Interviewer: The target is a bacterial YbaK/prolyl-tRNA synthetase associated region: MNDIYKILKDLGISFKEYNHPAVFTVEEALLHKGEIDGAKIKNLFLRNKKGDKHFLFITDAFKDIDLKKLSEVTGERKLGFASLERLQKYLKLTPGSVSPLGIINDVSKEVTILLDKELLYNNDKLNFHPNINTSTIQISKDDFYKFLRWAGNEVKEIEI

The starting minibinder is: HKLSEKEKKRKKEIIKILEEILEIIDKIEKLEKEGKEEELEKAEKEFMKKYNKLQKLLGYQFYDLQLEPVKFLAKSFIKALKKQ

Computed backbone of the complex, before any changes:
């Protein structure tokens, strides 16, 4: 199990943290209360059809994802969701413990990161949930790249 | 605080989509174990369509697309919304 906060501190990455209520109403969700600047990130763990290649796709939270287009861009015949078993095997993640920074658990560096160019081109700051829905962490684009370089996985910046 | 009629309608819509997502996730898990790749592909496409719709309604409070975290969150959200 990794500690996202410890890793960021060990790397010398400054972060801003926004705490917000776990209380969730339809009205609050629609009004974007406590809105912060920068991009909000989501990620998707994928496998190819054969099941011998795995990818972590990182993009803007509000982008519509088209798996067929992702397959075309990566040169894979078909991409599908990776199972929980694959997620545990390659990322060592447990149920309820999900973060794009969880890539550090891929010790063998078998997972390829697919990074949406549009996300990074349009934003200088990136926001993500550190495995809890009551917190949002913000880091700079440059520090996100620093983290990815430190992680050591292959990174493919893609247009999608 | 009491929900407006618009908010009550939106809540029902969100709960319906969350319940549909749970059914699709169970279907995907079964199809993957059975090795039914064509049907699996179809179910994954259906999941993405429902997830994108849900996300337009909920914003950034519904995170990450990995099936197990989504399943966990959907169950929690349905329970919470039904208490509102």
């Amino acid at each position: 199990m990794n500690d996202i906060y410890k890793i960021l501190k060990d790397l010398g990455i400054s972060f801003k943290e926004y705490n917000h209520p776990a209380v969730f109403t339809v009205e609050e969700a629609l009004l974007h209360k406590g809105e912060i600047d920068g991009a909000k990130i989501k990620n998707l763990f994928l496998r190819n059809k054969k099941g011998d290649k795995h990818f972590l796709f990182i993009t803007d939270a509000f982008k519509d994802i088209d798996l067929k287009k992702l397959s075309e861009v990566t040169g894979e015949r078909k991409l599908g969701f990776a199972s929980l078993e694959r997620l545990q095997k390659y990322l060592k993640l447990t149920p309820g413990s999900v973060s794009p920074l969880g890539i550090i658990n891929d010790v063998s560096k078998e997972v390829t990161i697919l990074l949406d160019k549009e996300l990074l081109y349009n934003n200088d700051k990136l926001n993500f949930h550190p495995n809890i829905n009551t917190s949002t962490i913000q880091i700079s684009k440059d520090d996100f790249y620093k983290f990815l370089r430190w992680a050591g996985n292959e990174v493919k910046e893609i247009e999608i | 605080h009491k929900l407006s009629e618009k908010e009550k309608k939106r809540k029902k819509e969100i709960i319906k989509i969350l319940e549909e997502i749970l059914e699709i996730i169970d279907k995907i898990e079964k199809l993957e174990k059975e090795g039914k790749e064509e049907e699996l592909e179809k179910a994954e496409k259906e999941f993405m369509k429902k997830y994108n719709k849900l996300q337009k309604l909920l914003g950034y409070q519904f995170y990450d697309l990995q099936l197990e975290p989504v399943k966990f969150l959907a169950k929690s959200f349905i329970k919470a919304l039904k208490k509102q």

How does it sit?

Designer: Its second helix lies against target Ile65 and Phe81, and the following loop reaches target Lys40, Asn43 and His129. These structures, and every binding verdict here, come from computation rather than experiment. Each design mutates the reference, meaning the best binder so far.

Interviewer: Which way do Ile28 to Leu, Glu37 to Asp and Lys56 to Gln shift predicted affinity?

Designer: Neither way; predicted affinity is about unchanged, so the reference stays. Leu28 keeps the contact with target Phe81. Asp37 gains a salt bridge to target Lys49, perhaps offsetting the one position 56 loses with target Asp64.

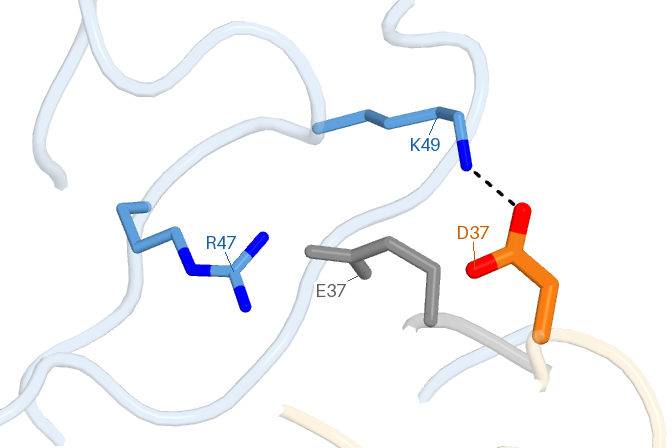
Glu37 to Asp near target Arg47 and Lys49, with the old side chain gray, the new orange and target residues blue. Only one of the repeated predictions is pictured each time, with dashes for its possible hydrogen bonds; the text follows the consensus of the predictions, so the two can differ.

Interviewer: Would Leu58 to Ser, Asp64 to Asn and Pro69 to Gly be expected to raise or lower binding?

Designer: Raise it, most likely, making this the reference. Asn64 stays against target Val98 but sheds a charge, while Ser58 and Gly69 only graze the target. The binder repositions, pairing Tyr63's backbone with target Asn43's. A more pliable chain may help, though no mutation is isolated.

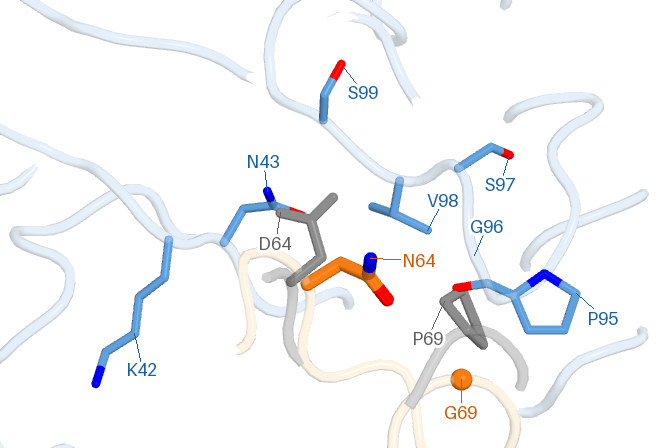
Asp64 to Asn and Pro69 to Gly near target Asn43, Pro95 and Val98.

Interviewer: What's the outcome of Glu37 to Arg, Glu41 to Asp, Phe62 to Trp and Tyr63 to Phe?

Designer: A predicted reduction. Position 37 loses its salt bridge to target Lys78 and brings positive charge near target Arg47, a plausible cost even though Asp41 now pairs with that lysine. Phe63 drops a hydrogen bond to target His129, and Trp62 remains peripheral.

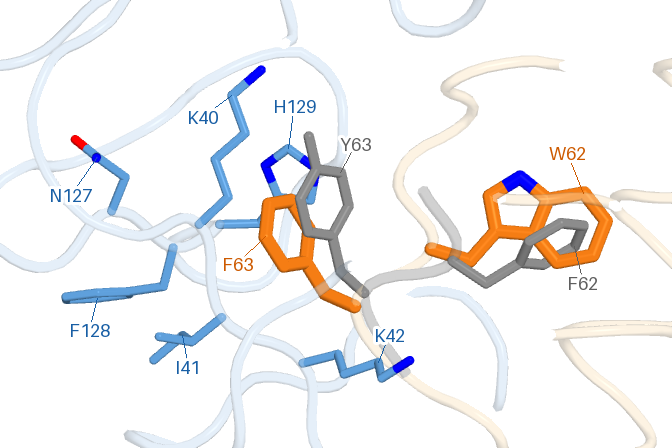
Tyr63 to Phe and Phe62 to Trp near target Lys42 and His129.

Interviewer: Your verdict on Glu44 to Ser, Gln55 to Glu and Leu65 to Gln?

Designer: Unfavorable; modelled binding goes down. Ser44 loses glutamate's contacts with target Lys78 and Gly80. Gln65 gives up packing on target Leu44 and backbone pairing with target Asn43. Those losses seem to outweigh Glu55's new salt bridge to target Lys42.

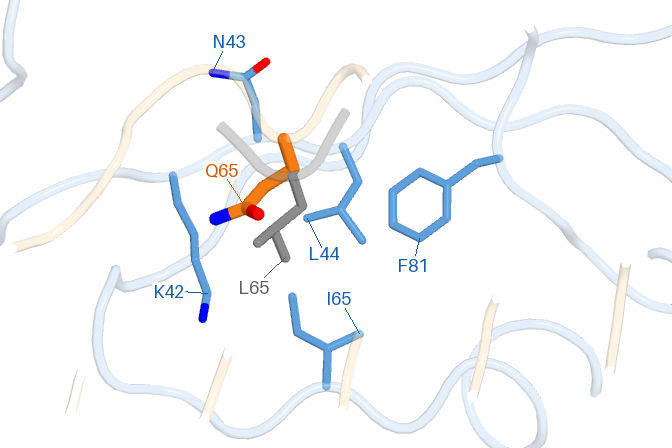
Leu65 to Gln near target Asn43 and Leu44.

Interviewer: How does a design with Met48 to Ala, Leu65 to Tyr, Glu68 to Val and Gln84 to Glu compare?

Designer: It probably matches the reference, which stays. Ala48 no longer reaches target Leu67 or Phe81, and the other three make little contact. In the shifted pose, binder Tyr51 and Asn52 settle onto target Ile65, possibly compensating.

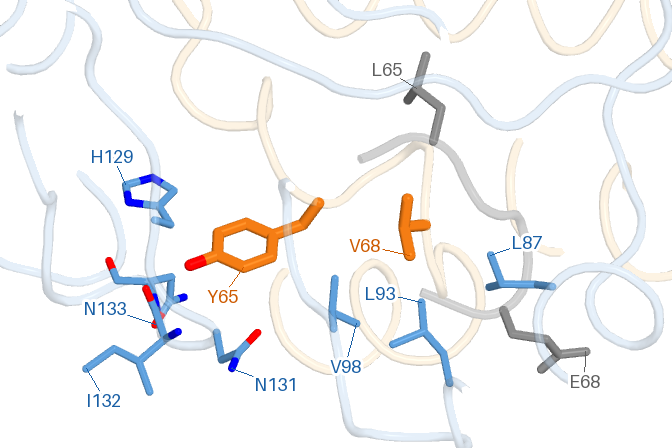
Leu65 to Tyr and Glu68 to Val near target Leu87 and Asn133, with the old binder overlaid on the new pose.

Interviewer: Suppose we had Glu32 to Ile, Glu44 to Arg, Phe62 to Met and Phe77 to Pro. Would it be expected to bind more poorly?

Designer: Yes, far more poorly in the prediction, with no reliable placement. Arg44 reverses a charge that paired with target Lys78, and proline could break the third helix. Both are only suspects.

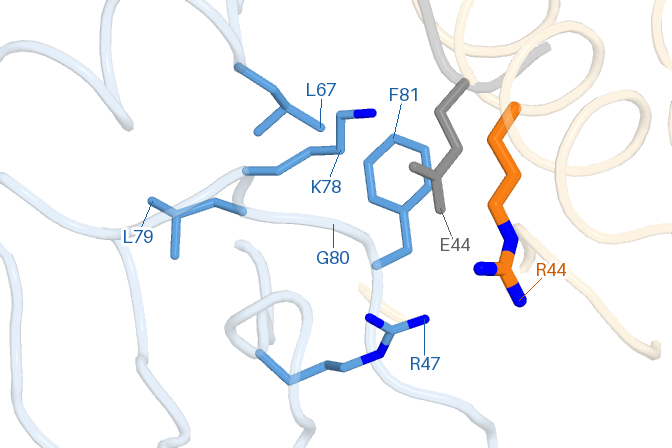
Glu44 to Arg near target Lys78 and Phe81.

Interviewer: Where does computed affinity go with Lys45 to Arg, Ser76 to Arg and Leu81 to Gln?

Designer: It likely stays level, so none is kept. Arg45 has no lasting contact. Arg76 reaches target Phe24, and Gln81 hydrogen-bonds to the backbone of target Phe24 and Val26. Binder Gln55 loses its hydrogen bonds, however, perhaps cancelling those gains.

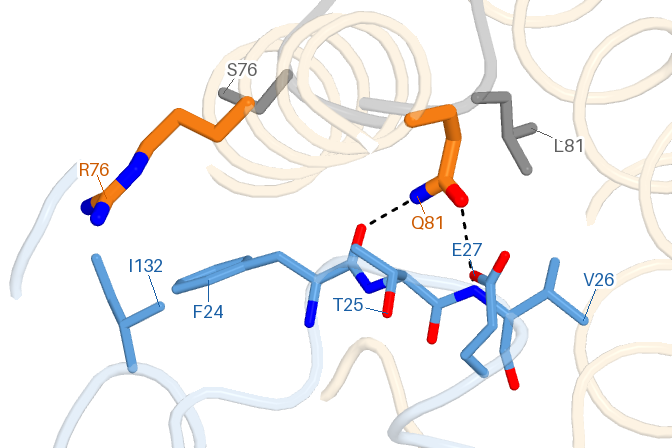
Leu81 to Gln and Ser76 to Arg near target Phe24 and Val26.

Interviewer: Would Glu38 to Asp, Asn52 to Asp, Gln55 to Ile and Tyr63 to Ala strengthen or weaken modelled binding?

Designer: Strengthen it, most likely, and all four carry forward. Asp52 adds a salt bridge to target Lys42, despite lying near target Asp64. Ile55 trades hydrogen bonds for hydrophobic packing on target Ala61 and Phe62. Ala63 gives up target Asn43 and His129 to rest on Lys42, while Asp38 stays peripheral. The smaller alanine may let the binder reseat, but credit belongs to the set.

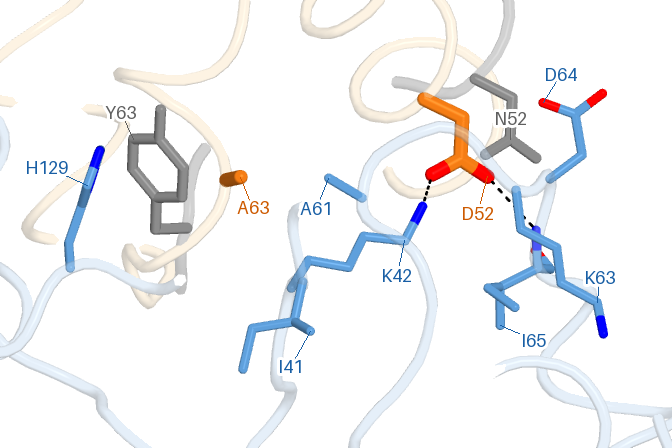
Tyr63 to Ala and Asn52 to Asp near target Lys42, Asp64 and His129.

Interviewer: What comes of Met48 to Leu, Asp52 to Tyr, Lys56 to Leu and Tyr60 to Asp?

Designer: A reduction in expected binding. Tyr60 spanned target Lys40, Ile41, Ala61 and His129; the short aspartate keeps only Lys40. The salt bridges to target Lys42 and Asp64 disappear, and Leu48 misses target Leu44. Any of these could contribute.

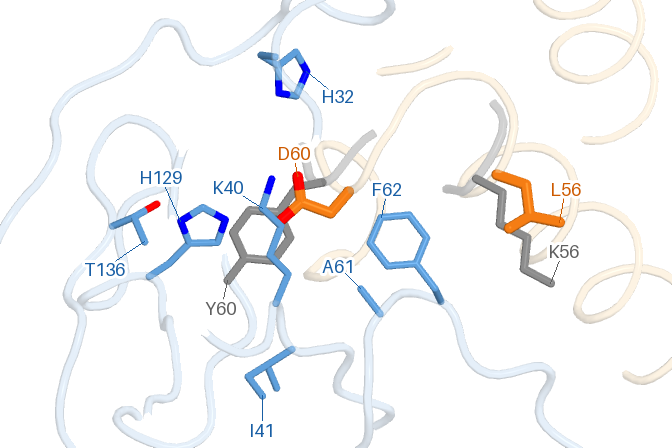
Tyr60 to Asp and Lys56 to Leu near target Lys40, Phe62 and His129.

Interviewer: How would you judge Phe47 to Leu, Ala63 to Leu and Leu65 to Val?

Designer: Very unfavorably; predicted binding falls sharply. Leu47 still meets target Phe81 and Leu63 still meets target Lys42, while Val65 loses target Gly96. The pose moves, but these modest contact changes don't explain so large a drop.

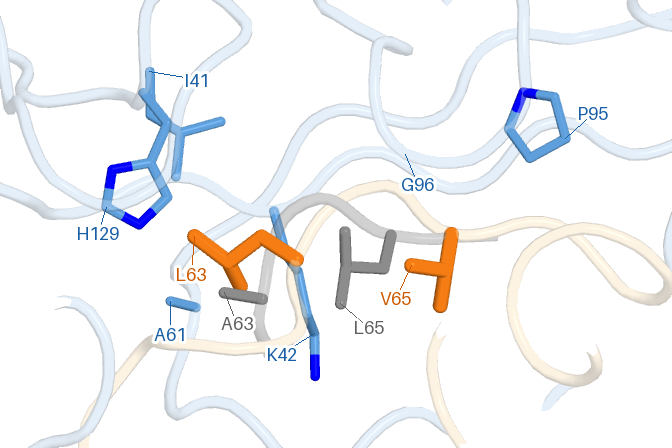
Ala63 to Leu and Leu65 to Val near target Lys42 and Gly96.

Interviewer: How do Asp38 to Lys, Glu44 to Asn and Glu68 to Leu measure up?

Designer: That design probably underperforms the reference. Lys38 has no steady partner. The shorter Asn44 loses target Gly80 and the hydrogen bond to target Phe81's backbone. Leu68 moves from target Pro95 to Ser83 and Leu84, and the binder loop loses backbone bonds to target Pro95 and Val98, suggesting a looser fit.

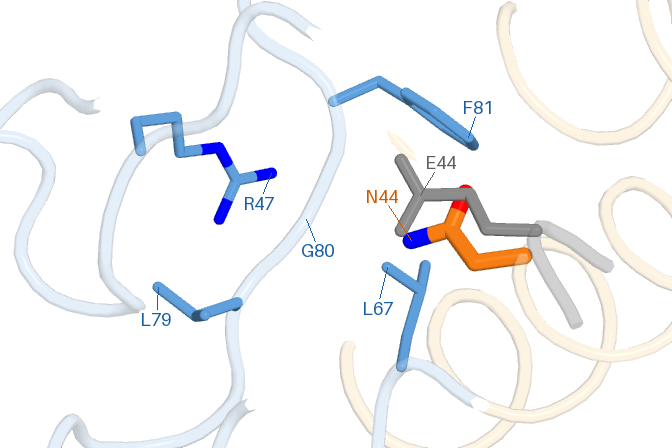
Glu44 to Asn near target Gly80 and Phe81.

Interviewer: Would Arg10 to Pro, Met48 to Asp and Ala63 to Gly be predicted to make a poorer binder?

Designer: Yes, a much poorer one computationally, with no dependable pose. Met48 sat among target Leu44, Ile65, Leu67 and Phe81, where burying a charge should be costly. Proline may also disrupt the first helix, and glycine may loosen the loop.

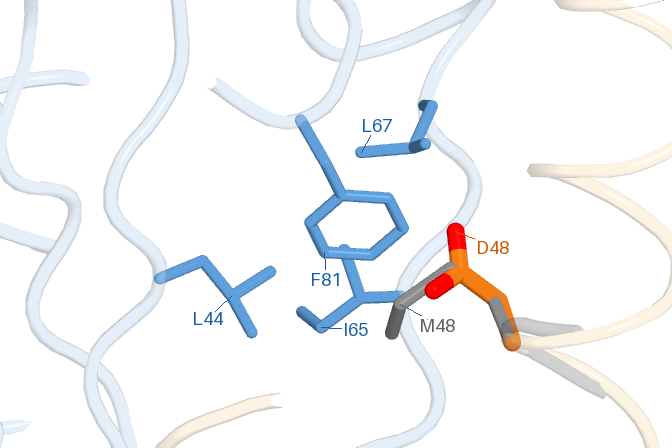
Met48 to Asp near target Leu44, Ile65, Leu67 and Phe81, with the variant overlaid on the earlier pose.

Interviewer: Which direction for His1 to Lys, Glu44 to Pro and Ala63 to Met?

Designer: Steeply downward; predicted affinity drops, and the binding mode is unresolved. His1 was marginal, but proline removes Glu44's hydrogen-bonding side chain and may kink the helix facing target Phe81. Met63's role can't be separated out.

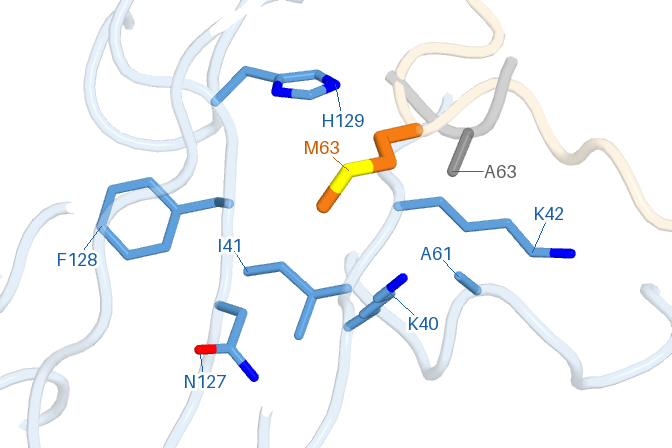
Ala63 to Met near target Lys42 and His129.

Interviewer: Are Glu23 to Lys, Lys45 to Asn and Phe72 to Glu predicted to raise or lower binding?

Designer: Raise it, most likely, giving a new reference. Positions 23 and 72 have no steady target contact before or after, and Asn45 only brushes target Asp66, Leu67 and Lys68. Binder Leu3 and Arg10 gain contacts with target Leu30 and His32, respectively, so the effect may be indirect.

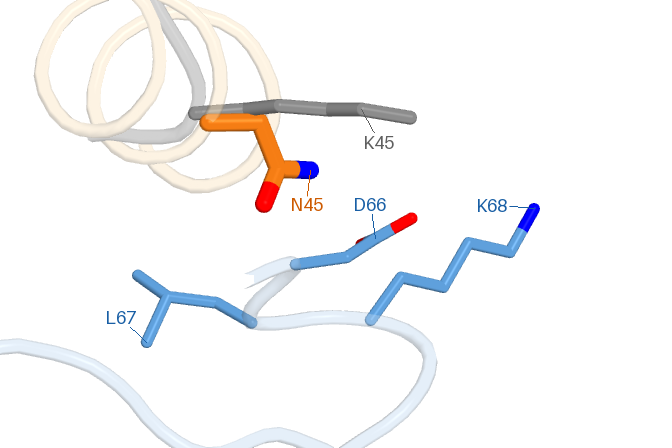
Lys45 to Asn near target Asp66, Leu67 and Lys68.

Interviewer: What results from Glu41 to Tyr, Asn64 to Ser, Glu68 to Met and Ala80 to Trp?

Designer: A predicted reduction. Tyr41 adds packing on target Lys68, Trp80 covers target Phe24 and its neighbors, and Met68 keeps target Pro95. Yet Ser64 loses asparagine's hydrogen bond to target Asn43, which the extra bulk may not make up for.

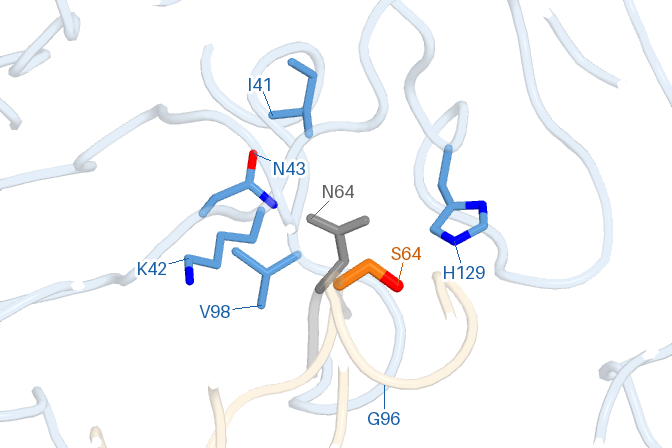
Asn64 to Ser near target Asn43, Val98 and His129.

Interviewer: And the verdict on Glu13 to Lys, Glu41 to Ser and Ser76 to Ile?

Designer: Neutral; expected binding is flat, so the reference stays. Positions 13 and 76 remain without steady contacts, and Ser41 largely lets go of target Lys78, suggesting that contact matters little.

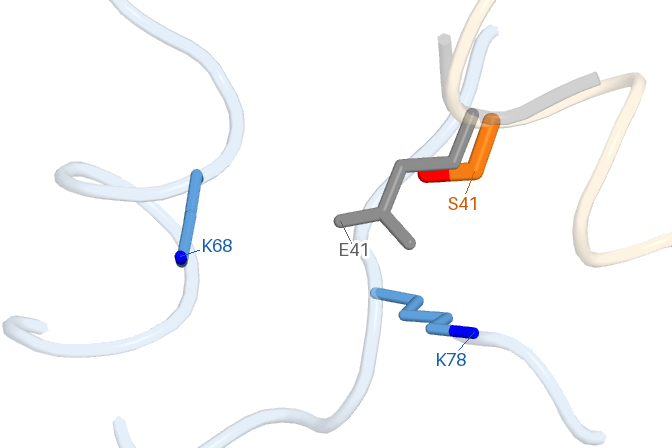
Glu41 to Ser near target Lys68 and Lys78.

Interviewer: Which design comes out best overall?

Designer: The one that added Lys23, Asn45 and Glu72. It is predicted to bind far better than the start, with a confidently modelled interface: HKLSEKEKKRKKEIIKILEEILKIIDKIEKLEKEGKEDELEKAENEFMKKYDKLIKLSGYQFANLQLEGVKELAKSFIKALKKQ

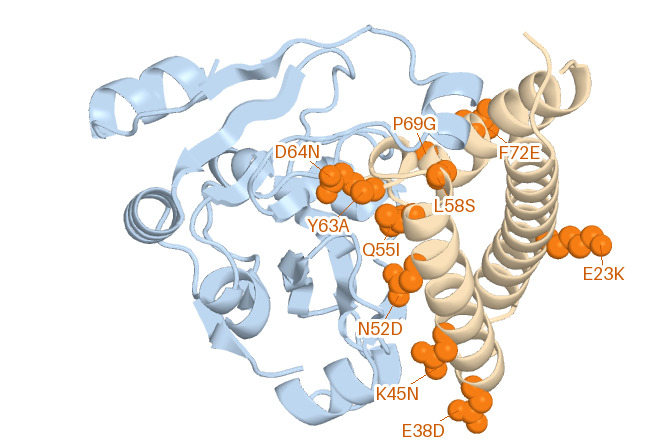
The final complex, with the target pale blue, the binder pale orange and side chains that differ from the start as orange spheres.

Interviewer: So what does this target want from a binder?

Designer: The predictions favor hydrophobic side chains at binder positions 47 and 48 against the patch around target Phe81, and at 55 against target Ala61 and Phe62. They favor Glu44 bonding to target Phe81's backbone; every design replacing it fared worse. Acids at 37 and 52 complement target Arg47 and Lys42, while Lys56 meets target Asp64. In the loop, they favor Tyr60's broad ring, alanine at 63 in this pose, and Asn64 bonding to target Asn43.

They argue against prolines within helices, a charge at 48, and positive residues at 37 or 44. Since mutations always came in groups, each single-position preference remains an inference.